User: One tryptophan catches my eye in this site. It sits on a strand of the target, the 34 kDa subunit of the Arp2/3 complex from Eutreptiella gymnastica, and a nanobody (VHH) is posed against it. Here are the two chains.

Target: MAVPENLIVNLTFNPPELSILGSIKQGTLDKLMEKLQAHLPQATSSSPGQKSVLEFTYSDSPPHWYAKLPSAYCNEELGQSQFMLIIIDALEHGSEVGGSDWKLKASDAHNHDDSKVTYKFFFVQKV
Starting nanobody: DVQLVESGGGVVQPGGSLRLSCVASGYDFSIFDTGWYRQAPGKEREKVAHIGDDDKTDYADSAKGRFTISRDESKNTVYLQMNSLRPEDTAAYYCRASLRRAKLDYWGQGTLVTVSS

What surrounds that tryptophan?

Reply: It is Trp65. In the starting model, the binder's third loop, CDR3, covers it with Leu99, Arg101 and Ala102. Nearby are the target's Tyr58, also on a strand, and a helix carrying Gln26, Asp30 and Met33. CDR1 and CDR2 reach the loop around Ser23 and Lys25. Numbers run straight along each chain, not by an antibody scheme. Everything here, structures and outcomes alike, is computed; no assay stands behind it.

User: Start with Leu99 in CDR3, then. What does the swap Leu99→Ile do?

Reply: Leu99 lies against the target's Gln26, Tyr58 and Trp65. The candidate comes out level with the reference in the prediction, so the starting design stays. Ile99 keeps only Trp65, while the binder's Arg100 gains a hydrogen bond to Gln26 and Ala102 reaches Tyr58. The two side chains are similarly sized and greasy, which probably explains the tie.

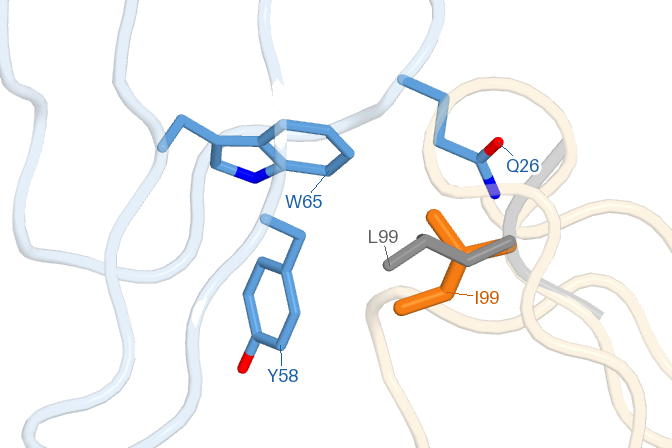
Leu99→Ile near the target's Gln26, Tyr58 and Trp65, with the old side chain gray, the new one orange and target residues blue. Dashes in these pictures mark polar contacts in a single prediction; only those that persist from model to model count as bonds in the text.

User: Next, Asp53 in CDR2. What about Asp53→Leu?

Reply: Asp53 hydrogen-bonds through its backbone to Lys25 and through its side chain to the backbone of Gln26, touching both residues. This candidate is predicted to bind far worse, and the reference stands. The model gives Leu53 no reliable placement. A likely reason is that leucine's side chain can neither hydrogen-bond nor offer a negative charge near Lys25.

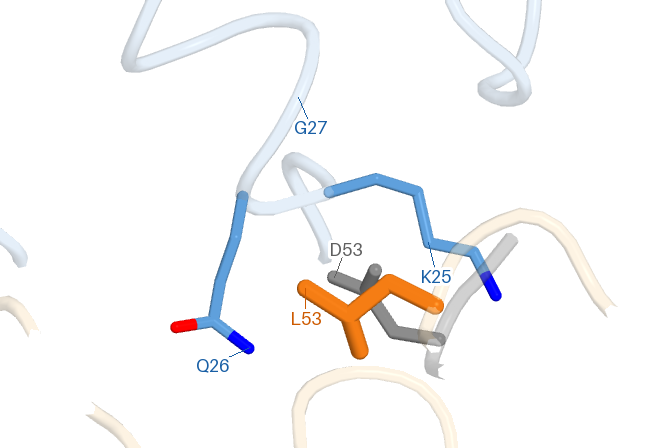
Asp53→Leu, laid onto the earlier design's pose, near the target's Lys25, Gln26 and Gly27.

User: Now four at once: Tyr27→Asn + Ile31→Ser + Asp54→Tyr + Leu99→Trp?

Reply: In CDR1, Tyr27 rests on Tyr58 and Pro63, and Ile31 meets Ser23 while its backbone bonds to Gln26. Asp54 in CDR2 touches Gly98, and Leu99 has the contacts already described. Together the swaps are computed to be highly unfavorable, so the reference is unchanged. None of the four new residues is placed with confidence, and nothing here separates their effects.

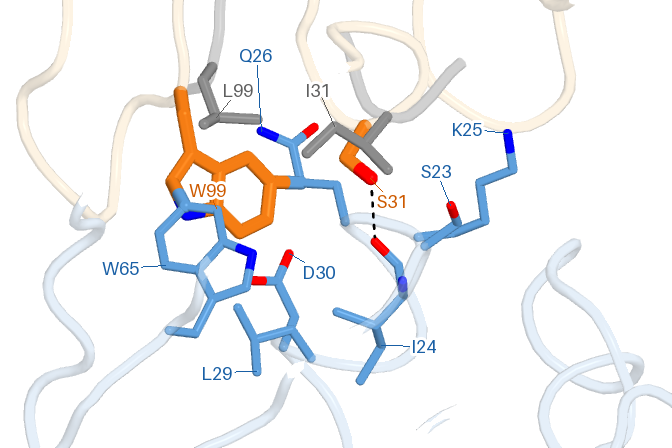
Leu99→Trp and Ile31→Ser near target residues including Ser23, Gln26, Leu29 and Trp65.

User: Arg101 in CDR3 is beside the tryptophan too. How does Arg101→Lys fare?

Reply: Arg101 forms a salt bridge with Asp30, lies against Met33 and Trp65, and bonds through its backbone to Gln26. The swap is expected to leave affinity about where it was, and the reference is kept. Lys101 retains the salt bridge, the backbone bond and the Trp65 contact. Keeping a long, positively charged side chain probably accounts for that.

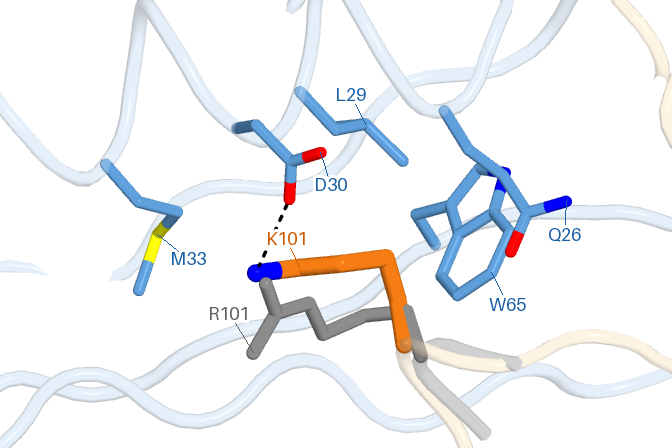
Arg101→Lys near the target's Gln26, Asp30, Met33 and Trp65.

User: And Arg101→Tyr, at the same spot with the same starting contacts?

Reply: That one comes out behind in the prediction, and the reference holds. Tyr101 has no dependable position in the model, so the contacts don't settle why. Perhaps a bulky, flat ring fits poorly where a flexible chain lay.

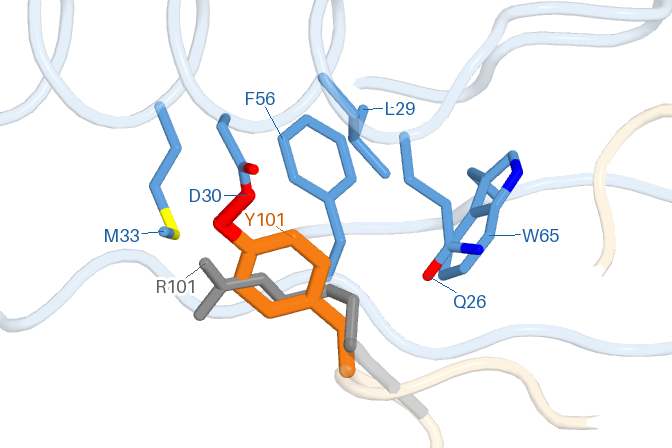
Arg101→Tyr near the target's Gln26, Asp30, Phe56 and Trp65.

User: Over to CDR1. Asp28 hydrogen-bonds to the target's Ser23 but sits close to Glu5, another negative charge. What does Asp28→Tyr do?

Reply: It is predicted to bind better, and becomes the new reference. Tyr28 lies against Gly22, Ser23 and Pro63, and its side chain hydrogen-bonds to the backbone of Gly22. Arg100 also gains a hydrogen bond to Gln26, though Tyr27 lets go of Tyr58. The inference is that a ring with a polar end suits this loop better than a negative charge near Glu5.

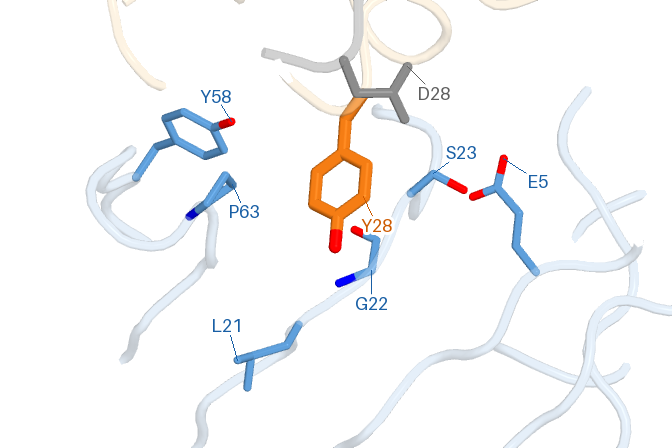
Asp28→Tyr near the target's Glu5, Gly22, Ser23 and Pro63.

User: With Tyr28 in place, return to Leu99, which still covers Gln26, Tyr58 and Trp65. What about Leu99→Phe?

Reply: A large predicted loss; the Tyr28 design remains the reference. Phe99 meets Gln26, Leu29 and Trp65 but gives up Tyr58. Asp33 gains a hydrogen bond to Gln26, while Arg101 loses Trp65. The ring may simply be too big for the space leucine filled.

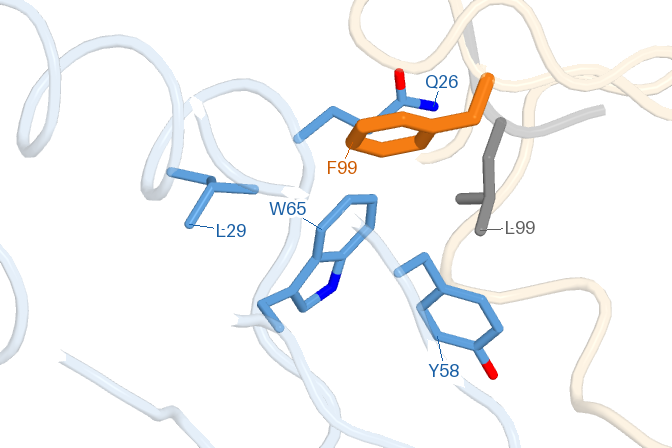
Leu99→Phe near the target's Gln26, Leu29, Tyr58 and Trp65.

User: Another group: Ile31→Lys + Asp33→Glu + Asp53→Gly + Tyr106→Met?

Reply: In the reference, Ile31 touches Ser23 and Tyr58 and bonds through its backbone to Gln26. Asp33 only grazes Gln26, Asp53 holds Lys25 and Gln26 as before, and Tyr106 in CDR3 lightly meets Asp60. The combination is expected to reduce affinity severely, so it is not carried forward. All four new residues lack a trustworthy placement, and the loss can't be assigned to any one of them.

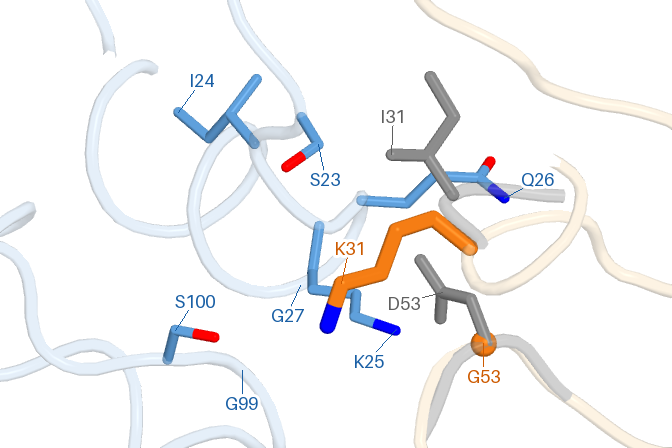
Ile31→Lys and Asp53→Gly, laid onto the earlier design's pose, near the target's Ser23, Lys25 and Gln26.

User: Tyr27 in CDR1 now touches only Pro63. What happens with Tyr27→Gln?

Reply: This candidate comes out ahead in the prediction and takes over as the reference. Gln27 still rests on Pro63, and no other contact is seen to change. The contacts therefore don't explain the gain.

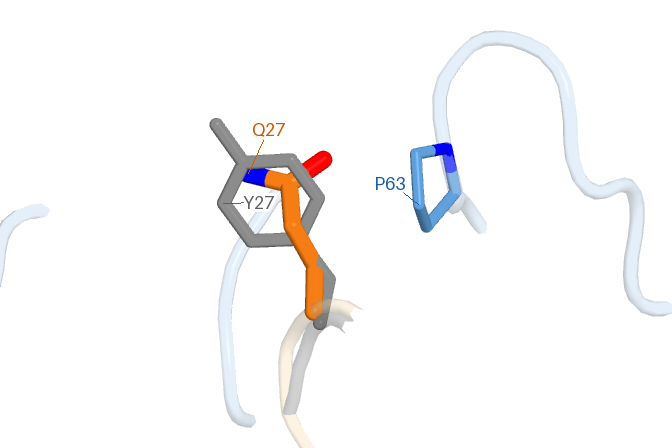
Tyr27→Gln near the target's Pro63.

User: Leu99 again, with its three neighbors unchanged. How about Leu99→Ser?

Reply: It is computed to be unfavorable, and the Gln27 design stays in front. Ser99 makes only slight contact with Gln26 and Trp65. Asp33 gains a hydrogen bond to Gln26 and Ala102 meets Tyr58, but Ile31 loses Ser23. Serine is probably too small and too polar to replace leucine's greasy contact.

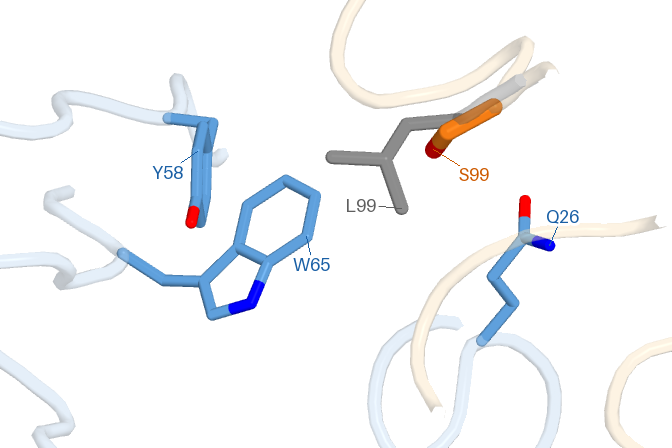
Leu99→Ser near the target's Gln26, Tyr58 and Trp65.

User: What if four change together: Tyr28→Ser + Ser30→Asp + Arg100→Lys + Arg101→Asn?

Reply: Tyr28 lies on Gly22, Ser23 and Pro63, and Ser30, also in CDR1, bonds through its backbone to Lys25. In CDR3, Arg100 pairs with Asp30 and bonds to Gln26 through both backbone and side chain, while Arg101 pairs with Asp30 and covers Met33 and Trp65. The set is predicted to bind far worse, and the reference is retained. The model can't place any of the replacements reliably, so the blame stays shared.

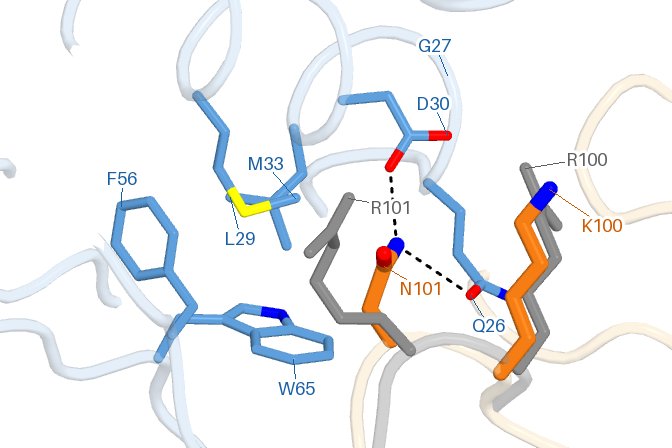
Arg101→Asn and Arg100→Lys near target residues including Gln26, Asp30, Met33 and Trp65.

User: Take Ser30 by itself, with its backbone bond to Lys25. What does Ser30→Gln give?

Reply: No real change is predicted, and the reference carries on. Gln30 hydrogen-bonds to Glu5 and Ser23 and lies along Ser23 and Lys25, but the backbone bond to Lys25 is gone. The new polar contacts may roughly pay for the lost one.

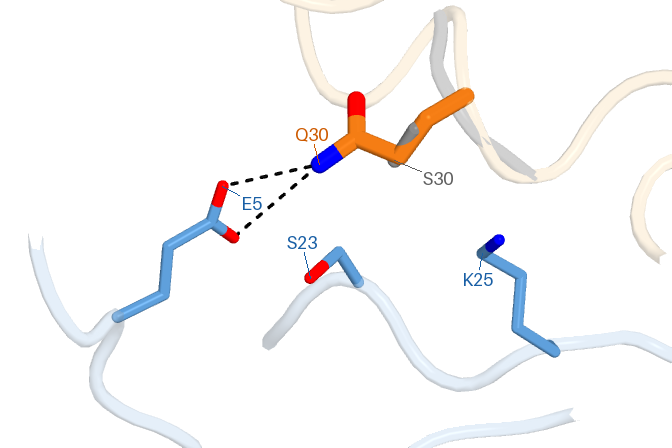
Ser30→Gln near the target's Glu5, Ser23 and Lys25.

User: Asp33, at the end of CDR1, just grazes Gln26. And Asp33→Tyr?

Reply: The swap is expected to reduce affinity by a wide margin, so the reference is untouched. Tyr33 makes fuller contact with Gln26, yet Arg100 loses its side-chain bond and its packing there, and Ile31 loses Tyr58. The larger residue seems to crowd its neighbors.

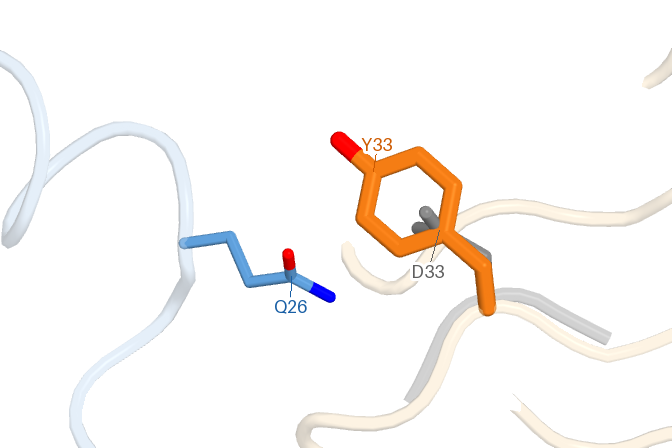
Asp33→Tyr near the target's Gln26.

User: Asp53 still bonds to Lys25 and to the backbone of Gln26. Would Asp53→Gln behave differently from leucine?

Reply: It also falls far behind in the prediction, and the reference survives. Gln53 keeps every contact aspartate had, and Ala102 even gains Tyr58, so the contacts don't explain the drop. The missing negative charge near Lys25 is one possible cause.

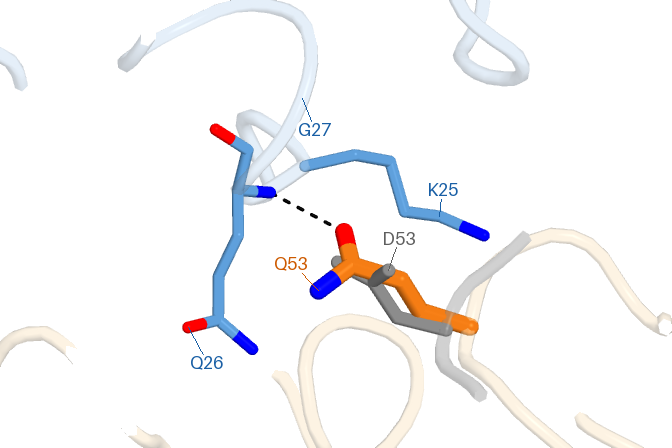
Asp53→Gln near the target's Lys25, Gln26 and Gly27.

User: Its neighbor Asp54 touches Gly98 on a target loop. What does Asp54→Trp do?

Reply: It is computed to be strongly unfavorable, and the reference doesn't move. Trp54 spreads over Ser95, Val97 and Gly98, but Asp53 loses its bonds to Lys25 and Gln26. The bulky ring probably gains its own contacts at its neighbor's expense.

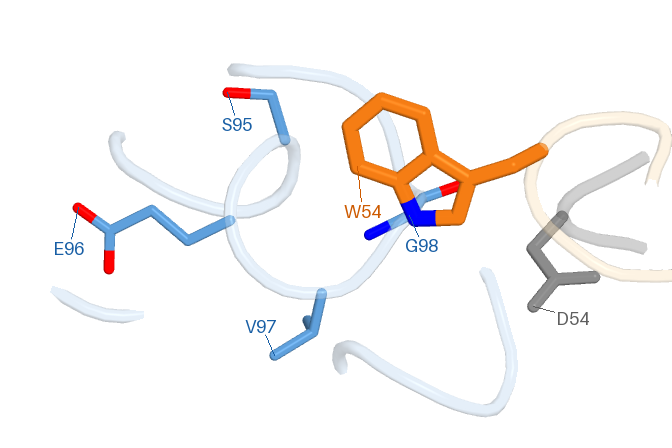
Asp54→Trp near the target's Ser95, Val97 and Gly98.

User: Tyr28 rests on Gly22, Ser23 and Pro63. How does Tyr28→Ile compare?

Reply: It is predicted to bind far worse, so Tyr28 stays in the reference. Ile28 finds no lasting hold on the target, and Gln27 loses Pro63 as well. Asp1 also moves out of range of the like-charged Asp60, which doesn't rescue the design. Isoleucine is greasy but has neither tyrosine's ring nor its polar end, a plausible reason for the loss.

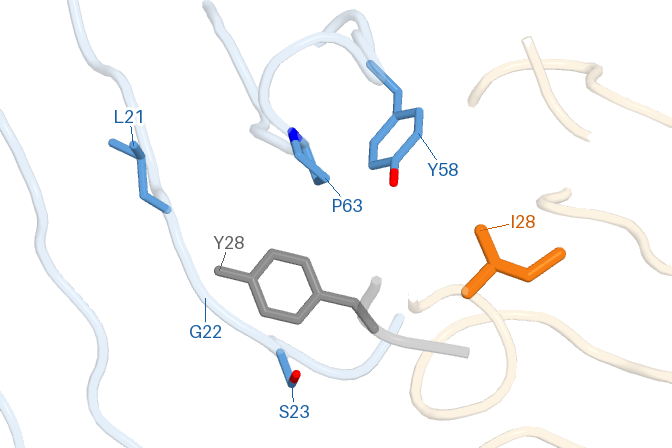
Tyr28→Ile near the target's Gly22, Ser23, Tyr58 and Pro63.

User: Leu104, late in CDR3, makes slight contact with Tyr58. What about Leu104→Met?

Reply: The two are level in the prediction, and the reference is kept. Met104 sits more fully on Tyr58, Ile31 reaches Trp65, and Asp33 gains a hydrogen bond to Gln26. Swapping one greasy side chain for another of similar size may matter little at this edge.

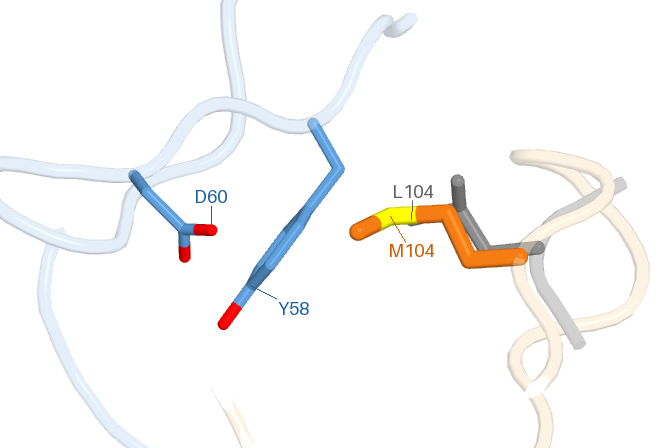
Leu104→Met near the target's Tyr58 and Asp60.

User: Then consider Phe32→Tyr + Asp54→Asn + Asp55→Gly + Arg101→Pro.

Reply: Phe32 in CDR1 grazes Gln26, Asp54 touches Gly98, and Asp55 has no lasting contact. Arg101 pairs with Asp30 and covers Met33 and Trp65. Together the swaps are expected to enhance affinity, and this candidate becomes the reference. Pro101 lies on Gln26, Leu29, Met33 and Trp65; Asn54 keeps Gly98; Tyr32 makes light contact with Gln26 and Tyr58. Elsewhere, Ile31 reaches Trp65, Ala102 reaches Thr57, and Ser98 adds a backbone bond to Gln26. Against that, Ser30 and Glu73 lose their bonds to Lys25. Added greasy contact may outweigh the lost charge pairs, but no single swap can claim the gain.

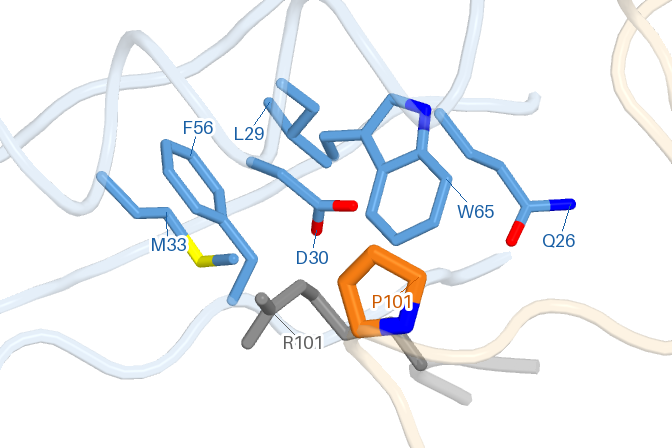
Arg101→Pro near the target's Gln26, Leu29, Met33 and Trp65.

User: So which design is best overall?

Reply: That last one, with Gln27, Tyr28, Tyr32, Asn54, Gly55 and Pro101. It is predicted to bind far better than the starting nanobody, though its modelled interface earns only moderate confidence.

Final nanobody: DVQLVESGGGVVQPGGSLRLSCVASGQYFSIYDTGWYRQAPGKEREKVAHIGDNGKTDYADSAKGRFTISRDESKNTVYLQMNSLRPEDTAAYYCRASLRPAKLDYWGQGTLVTVSS

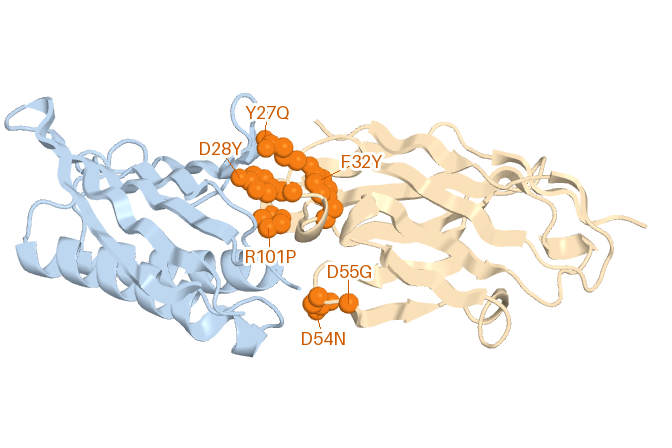
The whole final complex, target pale blue and binder pale orange, with side chains that differ from the start as orange spheres.

User: What does this target want from a binder, then?

Reply: The predictions favor a greasy, mid-sized residue at position 99 against Trp65: leucine or isoleucine, with phenylalanine too large and serine too small. They favor aspartate at 53, beside Lys25 and Gln26, since both leucine and glutamine fall far behind. At 28, tyrosine suits the Gly22, Ser23 and Pro63 surface better than aspartate or isoleucine, and at 27 glutamine beats tyrosine for reasons the contacts leave open.

Avoid large rings at 33 and 54, where tyrosine and tryptophan, respectively, appear to disturb neighboring contacts. At 101, arginine and lysine are interchangeable and tyrosine is worse; proline works in the best design, but was only tried alongside other swaps. Arg100, paired with Asp30, and Ile31 are worth keeping for their contacts, though neither was tested alone. Positions 30 and 104 look tolerant of the single swaps tried there.